A binder for this site on bacterial inorganic pyrophosphatase faces a mixed chemical problem. Methionine, leucine and phenylalanine side chains lie among acidic and basic loop residues, so it has to cover greasy patches while accommodating the polar groups beside them.

The target sequence: MFARRDYIRDYMMIPPGTGEAAVVNVIVEIPKGRRNKYEVDKVTGLIKLDRYLYSSAVYPGDYGFIPQTLAEDGDPLDALVMVNEATFSGCLIEARVVGIFRMKDKGFNDFKVLAVPHKDPLFAHIKKLEDVPVHFVREVEFFFTTYKQLEGVSVEALGWASSEEGTSEVRSSVDRFRSSLGNVRD

The starting design, a 93-residue minibinder: GFEKLAREFLIVAKAFLEEIGEEELLEEVKSISPEELAEMFKKGEYKKLFNKLKRQVRRALKKIDSFSLQAKRAAYRMRAQIAFTDAKLKRAQ

In silico complex, binder last:
């Protein structure tokens, strides 16, 4: 009997990680180098073009979310994966958390996990934030603090934190997502 | 306001209830327009509906392995939609 394949496309069935510490699944929405803001449509599961960025900036890595998480902003926890070659919208990357960029967007925490492809030997030496090239860290911060300026959105940078703090935020976001079914009545 | 969020929620809820065969709750959800649900969101009058849906999701997840792929998808989507919608409504307060 062949397994049915259509369930593979449903991101909500994909776990947040493989069980290995600091390793998460990231569903790519916007590949490195793009200006089109693609999103996974939560209702249909299709890749939807939301809009294009009005700046000349491009995404500095593969950008997406960690499935089955709930961040403080009410969406799944976001992740940027440092890649050598861009992947594509809908790609699943097993990624190792190496840090987290903390910021506020419209007064709410809007954290960005920084990760690298876990099984890519080109990134085997990058295990913590200090291993990431300094210019790339600066580029990521500059991108996220400026990319919405022409849309009139103000962003407050709170700074970078360690891989341990990134992993802790993943864990908190998983717990927050799971607790949403904890009460049958209020 | 909440019109887009309400529309998305109703689509996911109807699909879920159709897949699990919950006819009475499905008819209740079908009777709610997106505009009506958006107003319920503004007034905080959605918790009874959410509790009904949460119960059905918990029951479905307990027996998830017995479901067709389509019913599994619908259950996981409903779980996620409840979580995201509730969080966005709390954030707006």
């Amino acid at each position: 009997m062949f397994a049915r394949r259509d369930y593979i496309r449903d991101y909500m069935m994909i776990p947040p990680g493989t069980g290995e510490a600091a390793v998460v699944n990231v569903i790519v929405e916007i590949p490195k180098g793009r200006r089109n803001k693609y999103e996974v449509d939560k209702v249909t599961g299709l890749i939807k073009l939301d809009r294009y960025l009005y700046s000349s900036a491009v995404y500095p890595g593969d950008y997406g979310f960690i499935p089955q998480t709930l961040a403080e902003d009410g969406d799944p926890l976001d992740a940027l994966v440092m890649v050598n070659e861009a992947t594509f919208s809908g790609c699943l990357i097993e990624a190792r958390v190496v840090g987290i960029f903390r910021m506020k967007d419209k007064g709410f925490n809007d954290f960005k996990v920084l990760a690298v492809p876990h099984k890519d030997p080109l990134f085997a030496h990058i295990k913590k934030l200090e291993d990431v090239p300094v210019h790339f860290v600066r580029e990521v911060e500059f991108f996220f603090t400026t990319y919405k300026q022409l849309e009139g959105v103000s962003v407050e940078a709170l700074g970078w934190a360690s891989s341990e703090e990134g992993t802790s935020e993943v864990r908190s976001s998983v717990d927050r997502f799971r607790s949403s079914l904890g009460n049958v009545r209020d | 306001g909440f019109e887009k969020l309400a529309r998305e929620f109703l689509i996911v809820a109807k699909a879920f209830l159709e897949e699990i065969g919950e006819e009475e709750l499905l008819e209740e959800v079908k009777s709610i327009s997106p505009e009506e649900l958006a107003e319920m969101f503004k007034k905080g009058e959605y918790k009874k509906l959410f509790n009904k849906l949460k119960r059905q999701v918990r029951r479905a997840l307990k027996k998830i392995d017995s479901f067709s792929l389509q019913a599994k998808r619908a259950a996981y989507r409903m779980r996620a939609q409840i979580a995201f919608t509730d969080a966005k409504l709390k954030r707006a307060q």

Every structure and every effect on binding here comes from computation, not measurement.

The binder's fifth helix runs from target Met12 and Met13 past Phe177 to the loop around Asp73. Its fourth helix lies by target Leu181, and its first by Val43. Each step changes binder residues in the parent sequence, the best design so far, and is compared with it.

## Step 1: Positions 8, 51, 54 and 83

What happens with aspartate in place of Glu8, arginine in place of Asn51, and methionines in place of Lys54 and Ala83?

Result: Computed binding goes down. Arg51 newly reaches target Val184 through Asp186, and Met83 extends from target Phe177 to Ser180 and Leu181. However, binder Val57 and Arg58 lose packing, so the longer side chains may displace existing contacts.

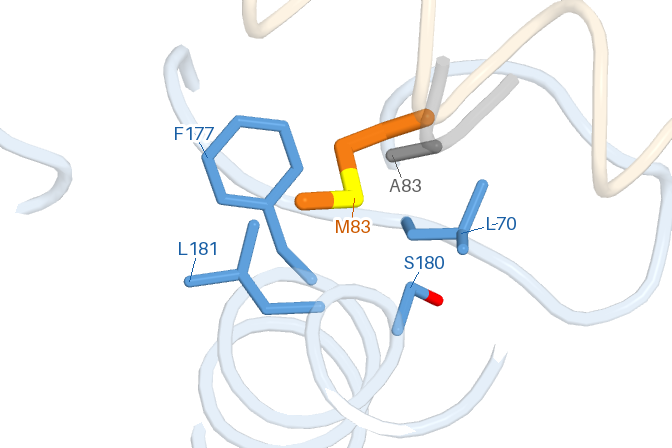
Methionine (orange) in place of Ala83 (gray), beside target Phe177, Ser180 and Leu181 (blue). Each close-up shows one of several predicted models, with close polar atoms joined by dashes; a bond that most other predictions lack is treated as absent in the text.

## Step 2: Positions 69, 79, 88 and 91

How does the fifth helix take methionine in place of Leu69, isoleucine in place of Arg79, aspartate in place of Lys88 and glutamine in place of Arg91?

Result: The variant falls far behind in the prediction, with no reliable placement on the target. Arg79 and Arg91 supply hydrogen bonds in the parent sequence, and Lys88 pairs with target Asp75. An aspartate could repel that partner, though no change is tested alone.

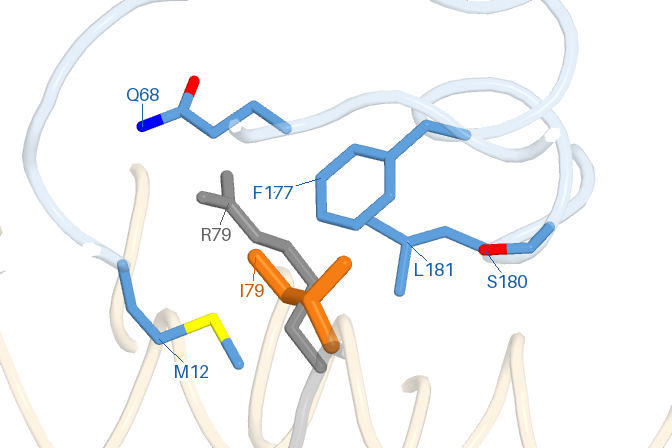
Isoleucine in place of Arg79, with target Gln68, Phe177 and Leu181.

## Step 3: Positions 8 and 47

What about arginine in place of both Glu8 and Lys47?

Result: This pair underperforms in silico. Position 8 still touches target Val43, but trades a like-charge neighbour, target Asp41, for another, Lys48. Reversing the charge may simply move the repulsion. Position 47 stays clear of the target.

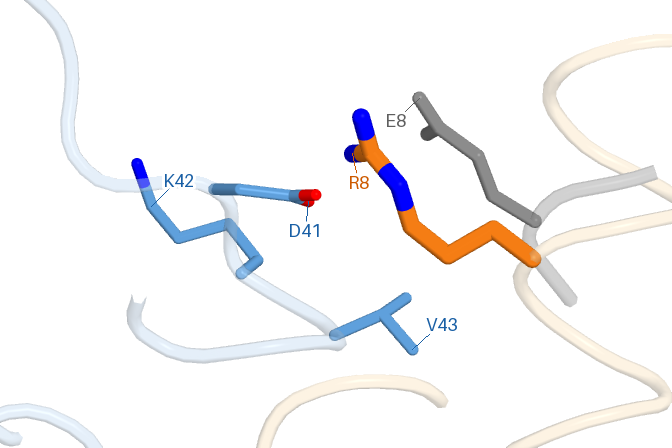
Arginine in place of Glu8, with target Asp41, Lys42 and Val43.

## Step 4: Positions 11 and 55

Does it matter if the binder has valine in place of Ile11 and glutamine in place of Arg55?

Result: Computed binding is essentially unchanged, and the parent sequence stays. The smaller valine still packs against target Val43, and position 55 has no lasting contact either way.

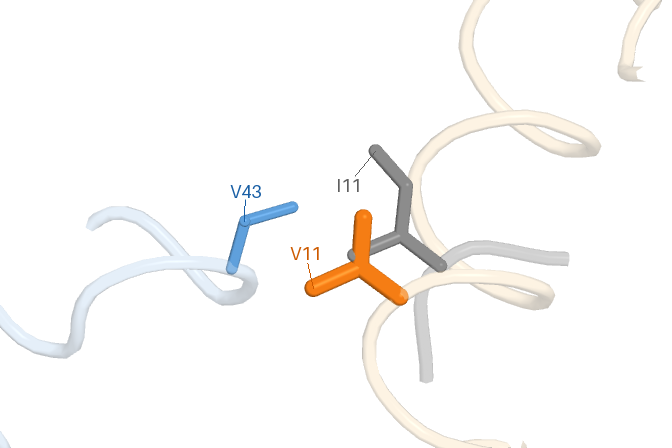
Valine in place of Ile11, beside target Val43.

## Step 5: Positions 54 and 91

What follows from isoleucine in place of Lys54 and phenylalanine in place of Arg91?

Result: The changes are predicted to destabilize the complex. Phe91 keeps contact with target Asp73 and Phe108 but cannot donate arginine's hydrogen bond to the Asp73 backbone, a plausible cost in an acidic loop. Ile54 adds target Val184, while binder Val57 and Arg58 again lose packing.

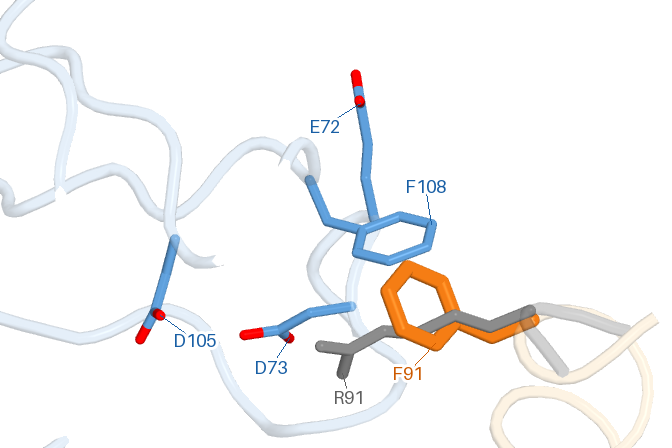
Phenylalanine in place of Arg91, with target Glu72, Asp73 and Phe108.

## Step 6: Positions 61 and 84

How do phenylalanine in place of Leu61 and tyrosine in place of Phe84 fare?

Result: The pair comes out ahead in the prediction and joins the parent sequence. Tyr84 keeps the ring against target Leu70, Pro76 and Phe177, and its hydroxyl adds a hydrogen bond to the target Thr69 backbone. Phe61 rests on target Val184 and Arg185, where leucine only grazed Leu181. Either change could account for the gain.

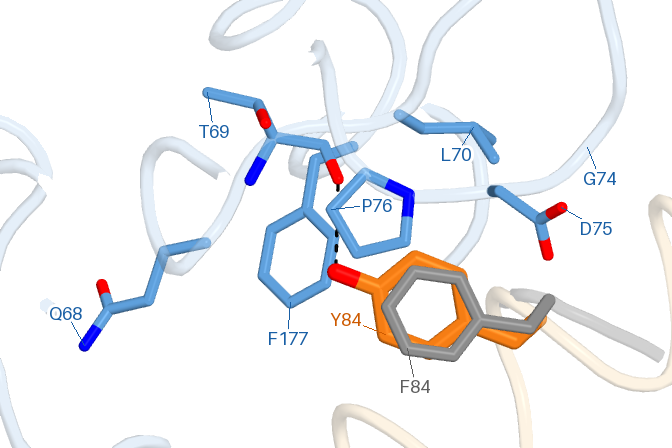
Tyrosine in place of Phe84, with target Thr69, Leu70, Pro76 and Phe177.

## Step 7: Positions 69, 73, 80 and 84

What comes of phenylalanine in place of Leu69, glutamine in place of Arg73, valine in place of Ala80 and tryptophan in place of Tyr84?

Result: Computed binding drops sharply. Trp84 loses the bond to target Thr69 and the packing on Leu70 and Phe177, suggesting that the larger ring fits poorly. Val80 loses target Met12, and Gln73 reduces a salt bridge with target Asp10 to a hydrogen bond. Phe69 still meets target Met13.

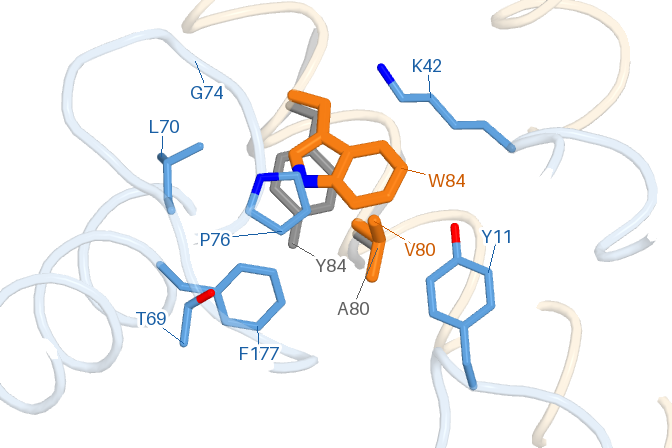
Tryptophan in place of Tyr84 and valine in place of Ala80, with target Lys42, Leu70, Pro76 and Phe177.

## Step 8: Positions 54, 77, 82 and 84

What about tyrosines in place of Lys54 and Arg77, with leucines in place of Ile82 and Tyr84?

Result: This variant underperforms badly in silico. Both new tyrosines add contacts, but Leu82 leaves target Leu181, and Leu84 gives up target Thr69, Leu70 and Phe177. Lacking ring and hydroxyl, leucine probably cannot span tyrosine's site.

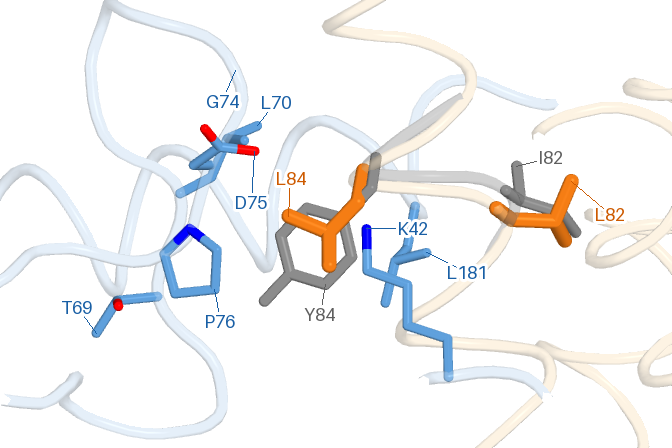
Leucines in place of Tyr84 and Ile82, with target Leu70, Asp75, Pro76 and Leu181.

## Step 9: Positions 80 and 87

What is the effect of threonine in place of Ala80 and methionine in place of Ala87?

Result: The design comes out behind in the prediction. Met87 reaches beyond target Leu70 to Gly74 and Arg176, but Thr80 loses target Phe177. Like valine earlier, threonine keeps only part of alanine's contact, hinting at a space too tight for branching.

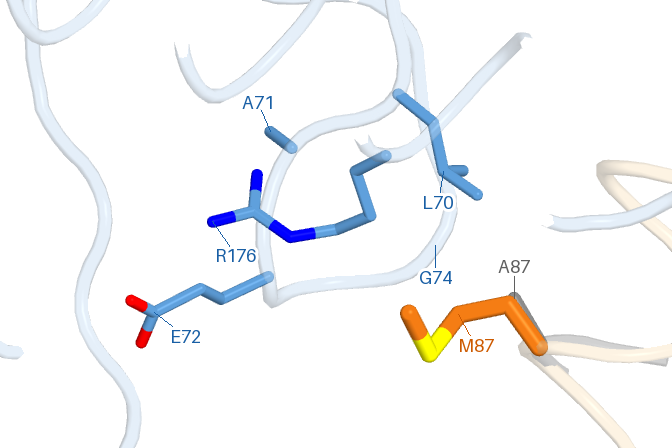
Methionine in place of Ala87, with target Leu70, Gly74 and Arg176.

## Step 10: Positions 69 and 83

And glutamate in place of Leu69, with methionine in place of Ala83?

Result: Together they are predicted to destabilize the complex. Glu69 hardly reaches target Met13, a nonpolar partner better suited to leucine. Met83 again spreads onto target Ser180 and Leu181, while binder Ala80 loses target Phe177, possibly through crowding.

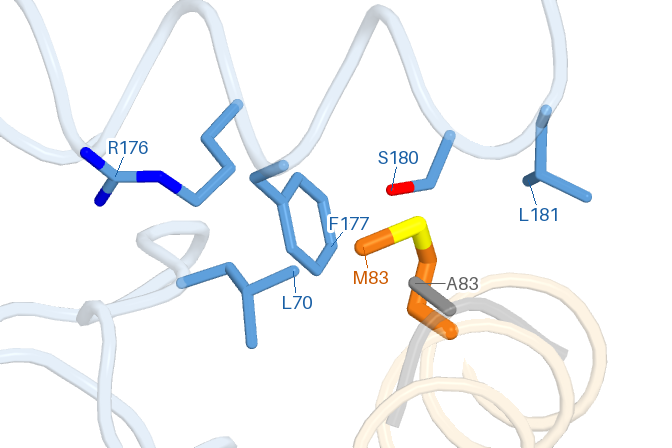
Methionine in place of Ala83, with target Phe177, Ser180 and Leu181.

## Step 11: Positions 8, 57, 69 and 72

What happens with alanine in place of Glu8, isoleucine in place of Val57, tyrosine in place of Leu69 and proline in place of Lys72?

Result: Computed binding falls steeply. Positions 69 and 72 both let go of target Met13, and proline, lacking a backbone NH, may distort the fifth helix. Ala8 only brushes target Val43, and position 57 shifts from target Val184 to Leu181.

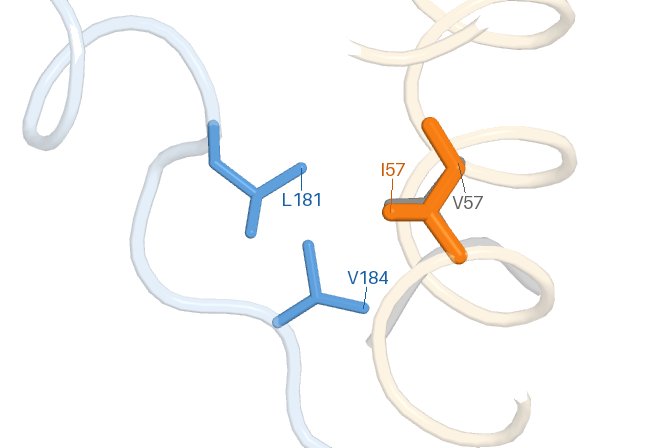
Isoleucine in place of Val57, with target Leu181 and Val184.

## Step 12: Positions 8, 69, 77 and 88

How about leucine in place of Glu8, arginine in place of Leu69, isoleucine in place of Arg77 and glutamine in place of Lys88?

Result: The set is predicted to destabilize the complex greatly, and no dependable binding arrangement emerges. It puts a charge where leucine meets target Met13, shortens a side chain touching target Met12 and removes the charge paired with target Asp75. These possible costs cannot be separated.

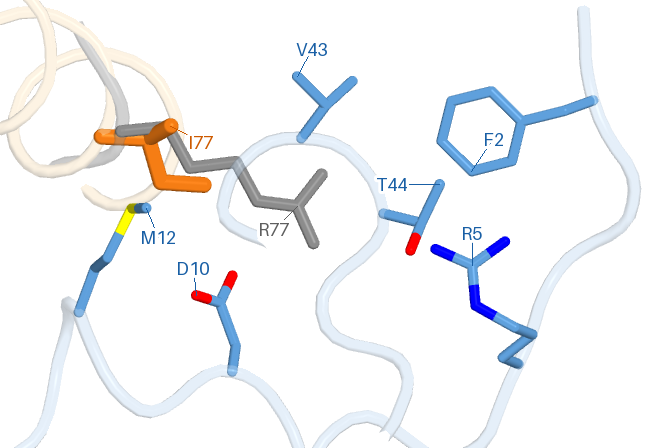
Isoleucine in place of Arg77, laid onto the parent sequence's pose, with target Asp10, Met12 and Val43.

## Step 13: Positions 4, 8, 58 and 65

What follows from arginine in place of Lys4, phenylalanine in place of Glu8, glutamine in place of Arg58 and serine in place of Asp65?

Result: The variant underperforms in silico. Arg4 gains a salt bridge with target Asp41, and Phe8 stays on target Val43. Gln58, though, loses the hydrogen bond to the target Leu181 backbone, perhaps for lack of reach. Position 65 has little contact to lose.

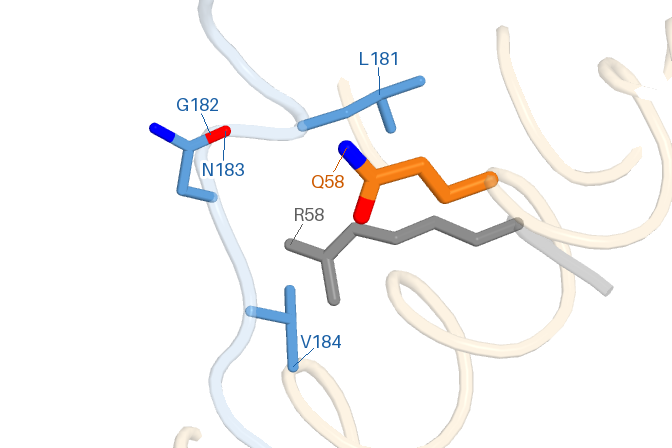
Glutamine in place of Arg58, with target Leu181 through Val184.

## Step 14: Positions 61 and 91

What do methionine in place of Phe61 and alanine in place of Arg91 do?

Result: Computed binding goes down. Met61 leaves target Val184 and Arg185. Ala91 retains target Phe108 but, like phenylalanine before it, forfeits the hydrogen bond to target Asp73. Either loss could matter.

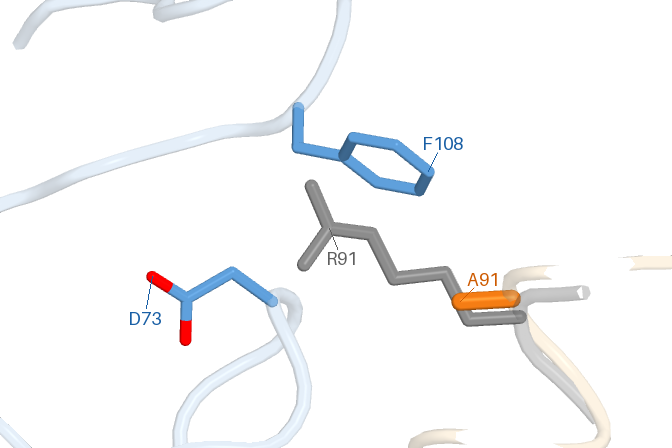
Alanine in place of Arg91, with target Asp73 and Phe108.

## Step 15: Positions 4, 65, 73 and 91

What about arginine in place of Lys4, glutamate in place of Asp65, isoleucine in place of Arg73 and lysine in place of Arg91?

Result: The prediction is about level, so the parent sequence stays. Lys91 preserves the bond to target Asp73, and Glu65 makes no stable contact. Ile73 touches target Asp10 without a salt bridge, while Arg4 gains one with target Glu39. The lost bridge may be dispensable, or offset by the new one.

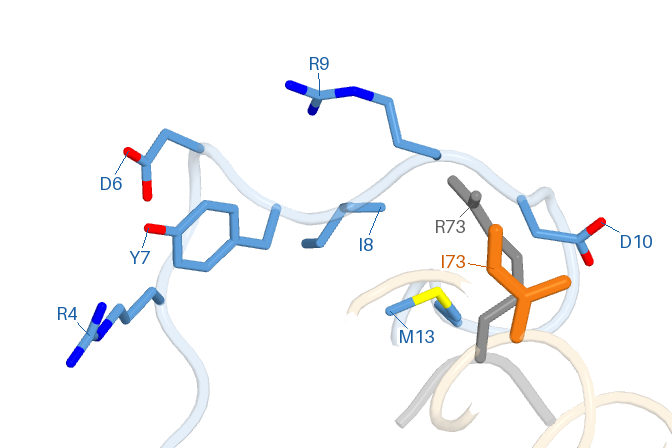
Isoleucine in place of Arg73, with target Asp6, Asp10 and Met13.

## Step 16: Positions 8, 58, 61 and 82

How do lysine in place of Glu8, aspartate in place of Arg58, leucine in place of Phe61 and valine in place of Ile82 fare?

Result: They come out far behind in the prediction. Lys8 keeps target Val43, but the other three, all smaller than before, lose their hold on the target stretch from Leu181 to Arg185. Reaching it seems to take larger side chains.

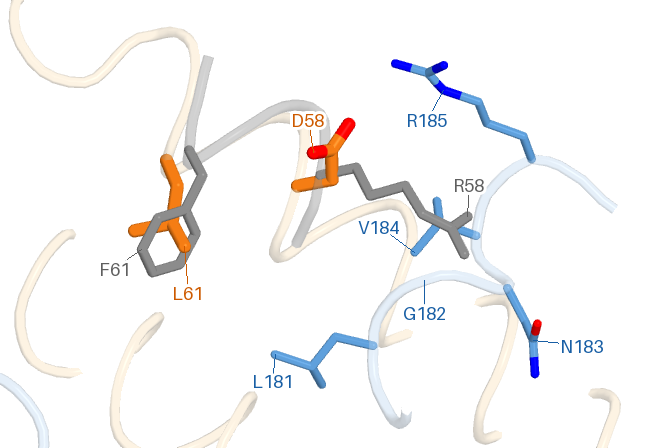
Aspartate in place of Arg58 and leucine in place of Phe61, with target Leu181, Val184 and Arg185.

## Step 17: Positions 69 and 88

What comes of valine in place of Leu69 and tyrosine in place of Lys88?

Result: The pair underperforms in silico. Valine no longer meets target Met13, probably being too short, and uncharged tyrosine loses the salt bridge with target Asp75.

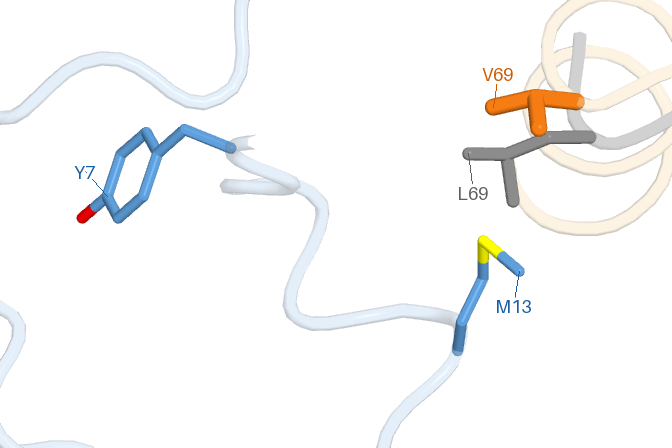
Valine in place of Leu69, with target Tyr7 and Met13.

## Step 18: Positions 32, 33, 79 and 81

What happens with lysine in place of Ile32, threonine in place of Ser33, phenylalanine in place of Arg79 and leucine in place of Gln81?

Result: This variant outperforms the parent sequence in silico and replaces it. Phe79 gives up a hydrogen bond to target Gln68 but packs against Phe177, Arg178 and Leu181, a largely nonpolar surface that plausibly suits a ring. Leu81 skims target Met12 and Lys42, and loop positions 32 and 33 stay off the target. No change is isolated.

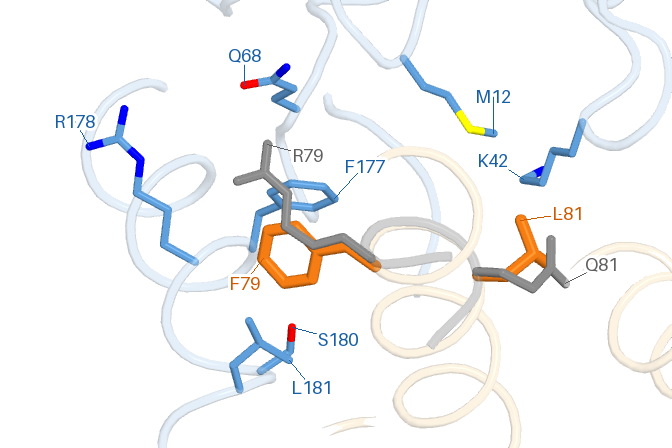
Phenylalanine in place of Arg79 and leucine in place of Gln81, with target Met12, Phe177, Arg178 and Leu181.

## What the target asks of a binder

The best design carries the changes from steps 6 and 18, and comes out far ahead of the start in the prediction, with a confidently modelled interface.

Its sequence: GFEKLAREFLIVAKAFLEEIGEEELLEEVKSKTPEELAEMFKKGEYKKLFNKLKRQVRRAFKKIDSFSLQAKRAAYRMFALIAYTDAKLKRAQ

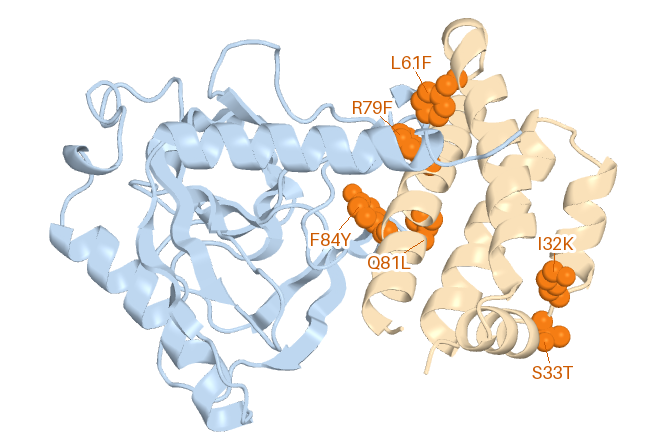
The final complex, with the target pale blue, the binder pale orange and side chains that differ from the start as orange spheres.

Because changes come in groups, the preferences are inferences. The predictions favor a fifth helix with Phe79 and Tyr84 against target Phe177, the tyrosine also bonding to the target Thr69 backbone, and small alanines at 80, 83 and 87. Binder Leu69, Lys72 and Tyr76 cover the target's Met12 and Met13 patch.

At the polar edges, they favor Lys88 for target Asp75, arginine or lysine at 91 for the target Asp73 backbone, and Arg58 for the target Leu181 backbone. Binder Arg73 and Arg77 pair with target Asp10, though Arg73 appears replaceable. Phe61 accompanies a gain but has no steady contact in the final model, leaving its role uncertain.

The predictions argue against enlarging those alanines, tryptophan or leucine at 84, replacing Leu69, proline in the fifth helix, and trading an existing backbone hydrogen bond for extra packing.